# A nanobody interface with a Chloroflexota thioredoxin-like protein

## The starting design

The starting design was a 125-residue nanobody modelled against a thioredoxin-like fold domain-containing protein from Chloroflexota. Every structure and binding outcome here came from computation, not experiment.

Target sequence: MKVVYYKSIVCPRCIPTNRLIKRLKHTHPEIQVEEVEILTNMRRARADGVKHVPTIIAGTRRFYHAPTLEELVRAVKAAPESMNMA

Starting nanobody: QVQLVESGGGLVQAGGSLRLSCAASGRIDSDYSMGWFRQAPGKEREFVAAISLRYGTTYYADSVKGRFTISRDNAKNTVYLQMNSLKPEDTAVYYCAAFDLGGRGGSPYIFEFYWGQGTQVTVSS

Backbone model:
Amino acid sequence: MKVVYYKSIVCPRCIPTNRLIKRLKHTHPEIQVEEVEILTNMRRARADGVKHVPTIIAGTRRFYHAPTLEELVRAVKAAPESMNMA
Amino acid sequence: QVQLVESGGGLVQAGGSLRLSCAASGRIDSDYSMGWFRQAPGKEREFVAAISLRYGTTYYADSVKGRFTISRDNAKNTVYLQMNSLKPEDTAVYYCAAFDLGGRGGSPYIFEFYWGQGTQVTVSS
């Protein structure tokens, strides 16, 4: 289970999403979180279709503002077919 | 619209210092950041340094950390890049940028970048 979070330390609009991602890491350590600074990864951001920050990619969902923690967890857990094998 | 004018470029010996300035001709919303990118011949434009206009938070590319310092003059809508311990690999055209990475809501967002014309920095060995 993986979340990719595109952000920038110089973007104030990322602050609420930074707080959400911190809570996610604390409450759901089983979820991999990759935080990507967009200013040094603009080529990768373009390839992933990222046009602004914050952008959270969770399974098939994309969030452009901070969702609720529950909404984010649901999006992550709904993604891989391997979750149906337990 | 915003126009950006860079100054302070030039020729300097390795180990030397230069200070670049970038003056904005209009008001820039405090939600914007300003910063510097550079482009050497035959290479892609790469990030150098940025500063948030709202909070003064800075960020640097690894290749310039500890050698370059970005700062701003709150009264003048001007940012500076102090470049110390210059190396030949720092040779490039340096572009000032003003940008809002957060975009606008509702529609497909696009990073908003305003660019200066660039200033040449040449570091001789």

Numbering runs sequentially along each chain, not by an antibody scheme. The binder's CDR2 lay against target Ile9, Val10 and Pro12, while Ser33 in CDR1 hydrogen-bonded to the Val10 backbone. Binder Asp31 and Asp100 both formed salt bridges with target Arg13. CDR3 covered target Ile38, Leu39, Met42 and the loop from Lys51 to Val53. From the framework, Phe47 rested on target Leu39 and Thr40, and Glu44 paired with target Arg43.

Each round mutated the best design so far, called the reference, and was compared with it.

## Around target Val10 and Arg13

Introduced into CDR3 in round 1, p.Asp100Arg compromised the predicted affinity. The salt bridge to target Arg13 vanished, and the new arginine found no lasting partner. Placing one positive charge near another probably disturbed the region, since binder Asp31 and Ser33 also lost their polar contacts.

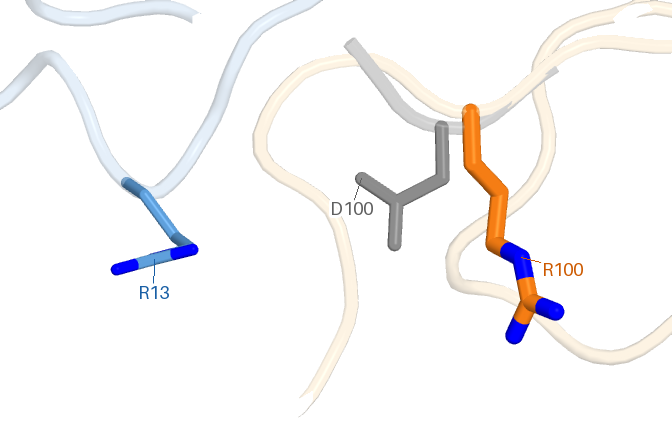
The p.Asp100Arg site and target Arg13, with the old side chain gray, the new one orange and the target blue. The close-ups each come from a single predicted structure, whose polar contacts are dashed; the description keeps to bonds found in a majority of the models.

When p.Asp31Pro was applied to CDR1 in round 2, binding was expected to weaken. Proline only grazed target Pro12 and Arg13, where aspartate had made a salt bridge. The missing charge or a stiffer loop could have been responsible.

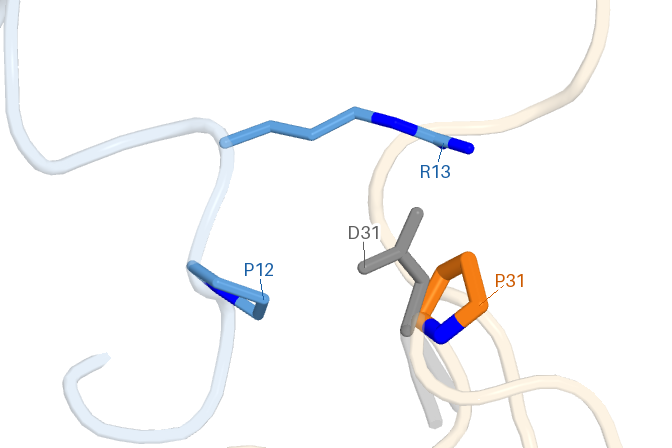
Binder p.Asp31Pro beside target Pro12 and Arg13.

With p.Ser33Thr in round 3, the modelled binder appeared to bind less tightly. Threonine leaned on target Val10 instead of hydrogen-bonding to its backbone, and binder Ala50 and Ser52 lost contact with that valine. Even one extra methyl group seemed to crowd the site.

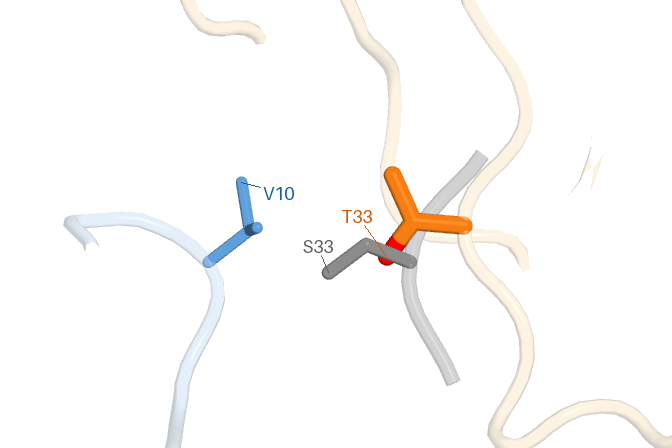
Binder p.Ser33Thr beside target Val10.

Round 4 evaluated p.Ser33Thr/p.Tyr109Glu, which was predicted to bind more weakly than the reference. Thr33 again lacked the hydrogen bond. In CDR3, Glu109 remained, like the tyrosine, at the fringe of target Lys51, forming no salt bridge despite its complementary charge.

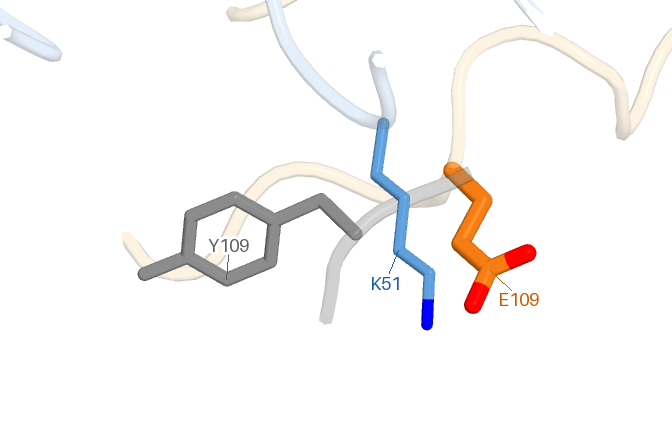
Binder p.Tyr109Glu near target Lys51, with the old binder laid onto the new pose.

In round 5, p.Ser33Asp/p.Phe113Pro lowered the computed affinity. Asp33 traded the hydrogen bond for contact with target Val10, a greasy neighbour for a carboxylate. Pro113 in CDR3 gave up the phenylalanine's contact with target Met42. Either mutation could have done the harm.

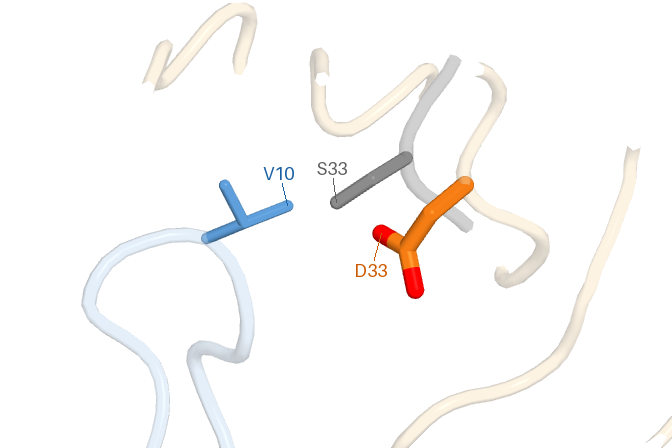
Binder p.Ser33Asp beside target Val10.

## CDR3 and its neighbours across the target face

When p.Phe111Asp was applied in round 6, predicted binding persisted about unchanged, and the reference was kept. Phenylalanine had touched target Ile38, Met42, Lys51 and His52, whereas aspartate held on to nothing. The contacts did not explain this tolerance, but it suggested that the ring had contributed little.

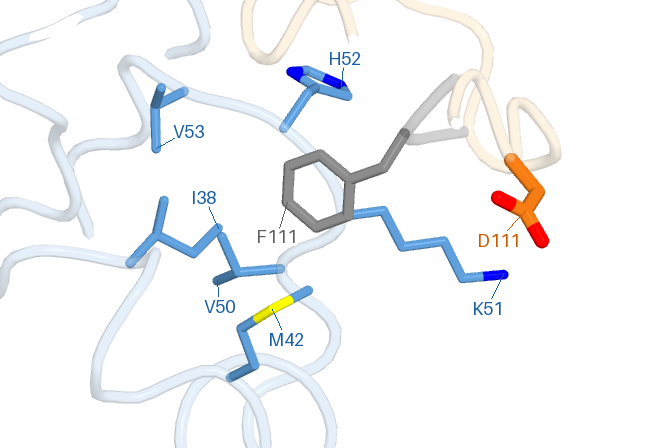
Binder p.Phe111Asp with target Ile38, Met42 and Val50 to Val53.

With p.Asp100Gly/p.Gly102Pro in round 7, predicted binding fell sharply, and the binder could not be placed reliably. Asp100 had paired with target Arg13, and Gly102 had sat loosely by target Cys11, Arg13, His52 and Val53. Adding flexibility at one position and rigidity at the other may have distorted CDR3.

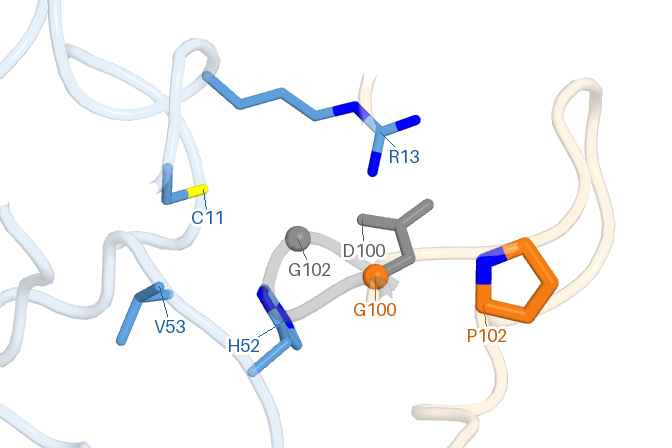
Binder p.Asp100Gly/p.Gly102Pro laid onto the earlier pose, with target Cys11, Arg13, His52 and Val53.

Round 8 tested p.Thr57Glu/p.Phe99Asp, and the computed binding was weaker than the reference's. Glu57 in CDR2 only skimmed target Ile9, on which threonine had rested, and Asp99 lost the phenylalanine's hold on target Leu39. Both put charges against hydrophobic side chains, probably a poor match.

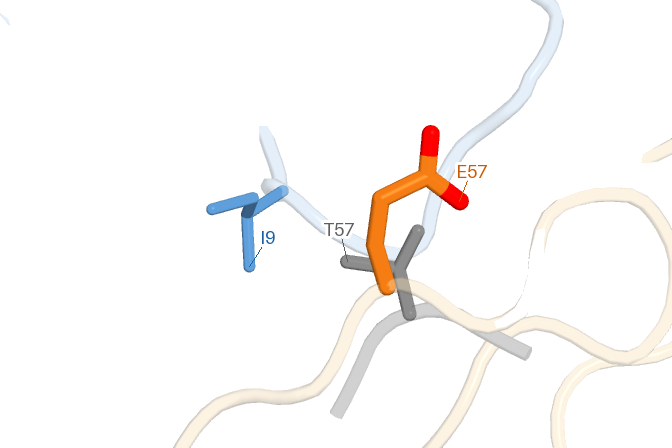
Binder p.Thr57Glu beside target Ile9.

Introduced in round 9, p.Tyr109Ser/p.Ile110Phe improved the predicted affinity and became the reference. Ile110 had scarcely reached target Lys51, but Phe110 lay against target Ile38 and Met42 and made a backbone-to-backbone hydrogen bond with Lys51. Ser109 stayed peripheral. Burying the ring was a plausible source of the gain, although neither mutation was tested alone.

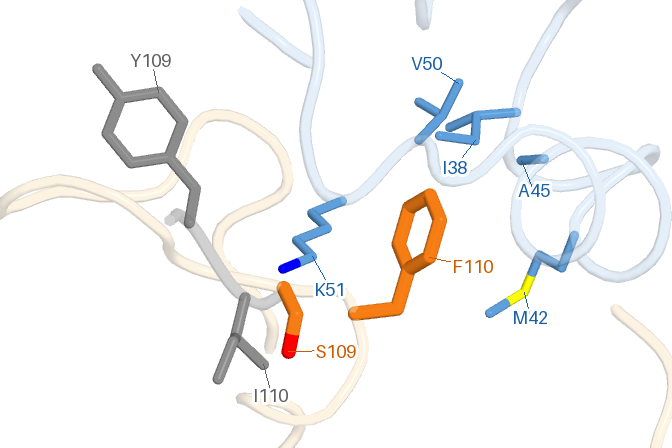
Binder p.Tyr109Ser/p.Ile110Phe with target Ile38, Met42, Ala45, Val50 and Lys51, the old binder laid onto the new pose.

## The target's Val10 loop and Val53

When p.Ser33Met/p.Leu101Ser was applied in round 10, binding was expected to weaken greatly, and no dependable pose emerged. Ser33 had bonded to target Val10, while Leu101 had nestled against target Cys11, Ile38 and Leu39. The pair probably overfilled a tight site while emptying a hydrophobic one.

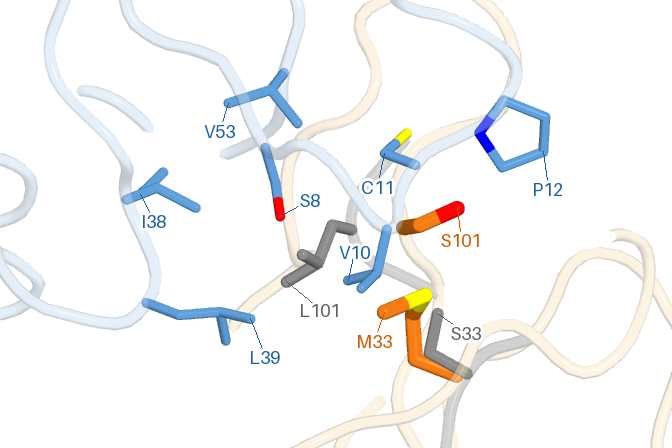
Binder p.Ser33Met/p.Leu101Ser laid onto the earlier pose, with target Ser8, Val10, Cys11, Pro12, Ile38, Leu39 and Val53.

With p.Leu101Tyr in round 11, the binder was predicted to bind more tightly, and it became the reference. Tyrosine kept the leucine's backbone hydrogen bond with target Val53 and its contact with Cys11. It left target Ile38 and Leu39 but settled against Val10 and Val53, adding hydrogen bonds to the Val10 backbone and, through its own backbone, to Arg13. A ring with a polar tip seemed to suit this mix of hydrophobic surface and exposed backbone. The gain came even though binder Asp31 and Asp100 lost their salt bridges.

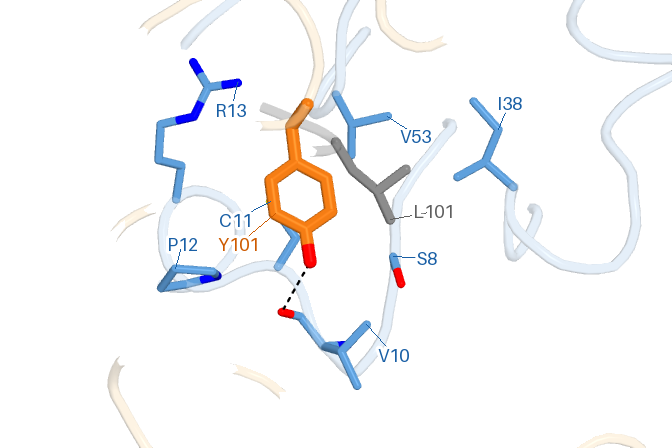
Binder p.Leu101Tyr with target Ser8, Val10 to Arg13, Ile38 and Val53.

Round 12 evaluated p.Ser33Arg/p.Tyr101Asp, which was computed to bind far more weakly than the reference. Arg33 only brushed target Val10 and Pro12, without the serine's hydrogen bond. Asp101 touched Val10 but kept none of the tyrosine's hydrogen bonds. The whole binder shifted, perhaps because neither charged side chain fitted there.

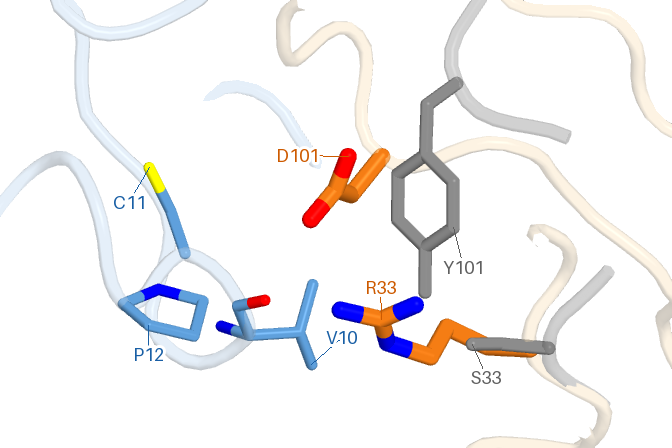
Binder p.Ser33Arg/p.Tyr101Asp with target Val10, Cys11 and Pro12, the old binder laid onto the new pose.

In round 13, p.Asp100Leu/p.Tyr101Gly severely compromised the predicted affinity. Leu100 lay against target Arg13, replacing a backbone hydrogen bond, and Gly101 retained only its own backbone bond to Arg13. Binder Gly102 and Phe110 also lost hydrogen bonds to target His52 and Lys51, suggesting that the tyrosine had helped to brace CDR3.

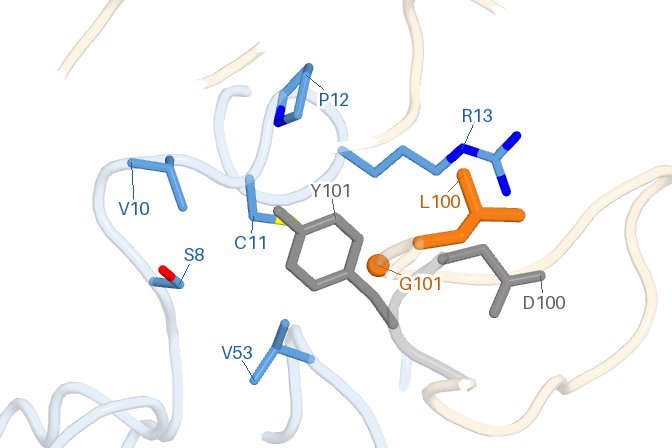
Binder p.Asp100Leu/p.Tyr101Gly with target Ser8, Val10 to Arg13 and Val53.

## The CDR2 edge and CDR3

When p.Tyr55Val was applied to CDR2 in round 14, the modelled interaction weakened. Tyrosine had covered target Pro12 and Ile15, and valine was apparently too short to reach them. Binder Thr57 also slipped off target Ile9.

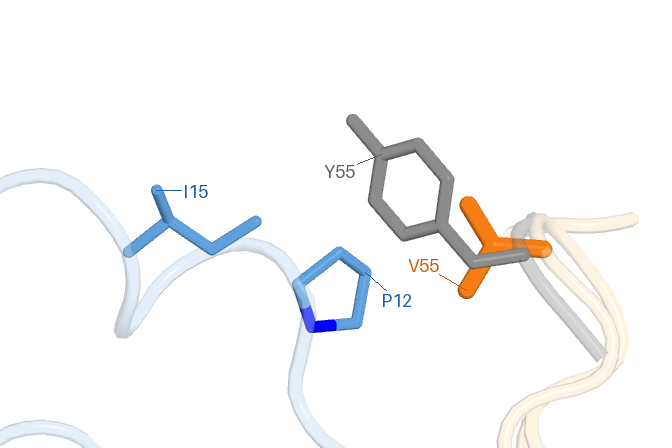
Binder p.Tyr55Val beside target Pro12 and Ile15.

With p.Ala50Met/p.Ser109Met in round 15, the modelled binder appeared to bind much less tightly. Met109 stayed marginal, like the serine. Met50 in CDR2 extended beyond the alanine's contact with target Val10 to reach Leu39, while binder Tyr101 and Gly102 lost hydrogen bonds to target Val53 and His52. The added bulk may have wedged the surfaces apart.

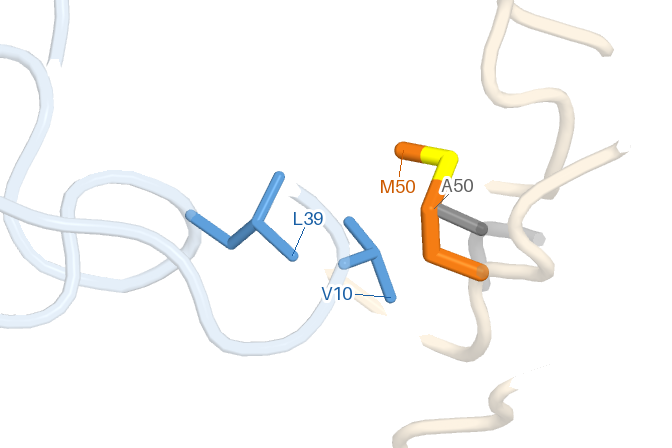
Binder p.Ala50Met beside target Val10 and Leu39.

Round 16 tested p.Thr57Asn/p.Phe111Trp, which was predicted to bind more strongly and became the reference. Asn57 hydrogen-bonded to the backbone of target Ile9, which threonine had merely touched. Phe111 by then lay on target Met42, Ala45 and Arg46. Tryptophan kept those contacts, reached Ile38 and bonded to the Val50 backbone, presumably through the ring NH that phenylalanine lacks. Either mutation, or both, could have helped.

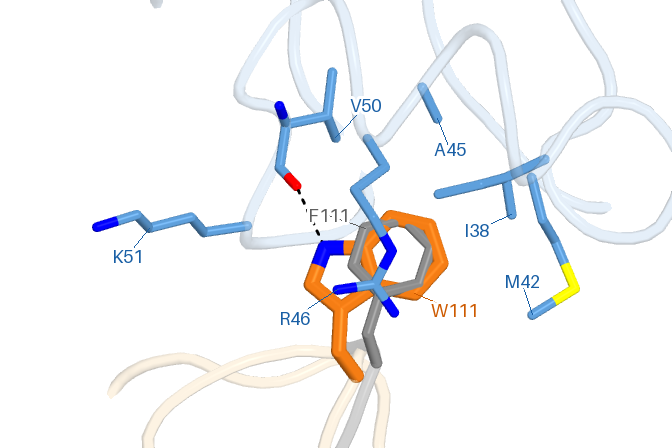
Binder p.Phe111Trp with target Ile38, Met42, Ala45, Arg46, Val50 and Lys51.

Introduced in round 17, p.Tyr101Leu/p.Trp111Phe reduced the expected affinity. Leu101 returned to target Ile38 and Leu39 without the hydrogen bonds to Val10 and Arg13. Phe111 lost the bond to target Val50 and left Met42, Ala45 and Arg46 for Lys51 and His52. Binder Asp31 regained its salt bridge, which evidently did not compensate.

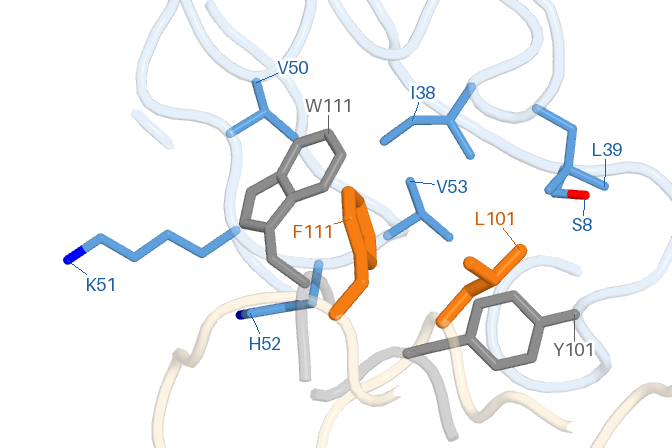
Binder p.Tyr101Leu/p.Trp111Phe with target Ser8, Ile38, Leu39 and Val50 to Val53.

## The final design

The best design came from round 16 and carried p.Thr57Asn/p.Leu101Tyr/p.Tyr109Ser/p.Ile110Phe/p.Phe111Trp. It was predicted to bind far better than the start, with a confidently modelled interface.

Final nanobody: QVQLVESGGGLVQAGGSLRLSCAASGRIDSDYSMGWFRQAPGKEREFVAAISLRYGNTYYADSVKGRFTISRDNAKNTVYLQMNSLKPEDTAVYYCAAFDYGGRGGSPSFWEFYWGQGTQVTVSS

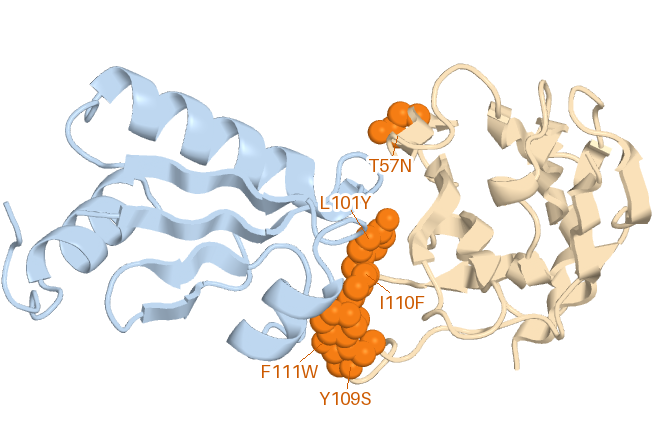
The final complex, with the target pale blue, the binder pale orange and the mutated side chains as orange spheres.

## What the target wants

The predictions favored aromatic side chains on hydrophobic surface, combined with hydrogen bonds to the target's backbone. The clearest case was binder Tyr101, between target Val10, Cys11 and Val53. Binder Phe110 and Trp111 covered the patch around target Ile38 and Met42, and Asn57 bonded to target Ile9, though each of these arrived with another mutation. Binder position 55 favored tyrosine over valine against target Pro12 and Ile15.

Beside target Val10, the models preferred small binder residues, Ser33 and Ala50, and every variant that enlarged either did worse. Other things to avoid were a very small or charged residue at 101, arginine at 100, proline at 31 and, less certainly, proline at 102 and acids at 57 and 99. Salt bridges to target Arg13 proved dispensable in the models once Tyr101 was in place and the CDR3 backbone bonded to that arginine instead.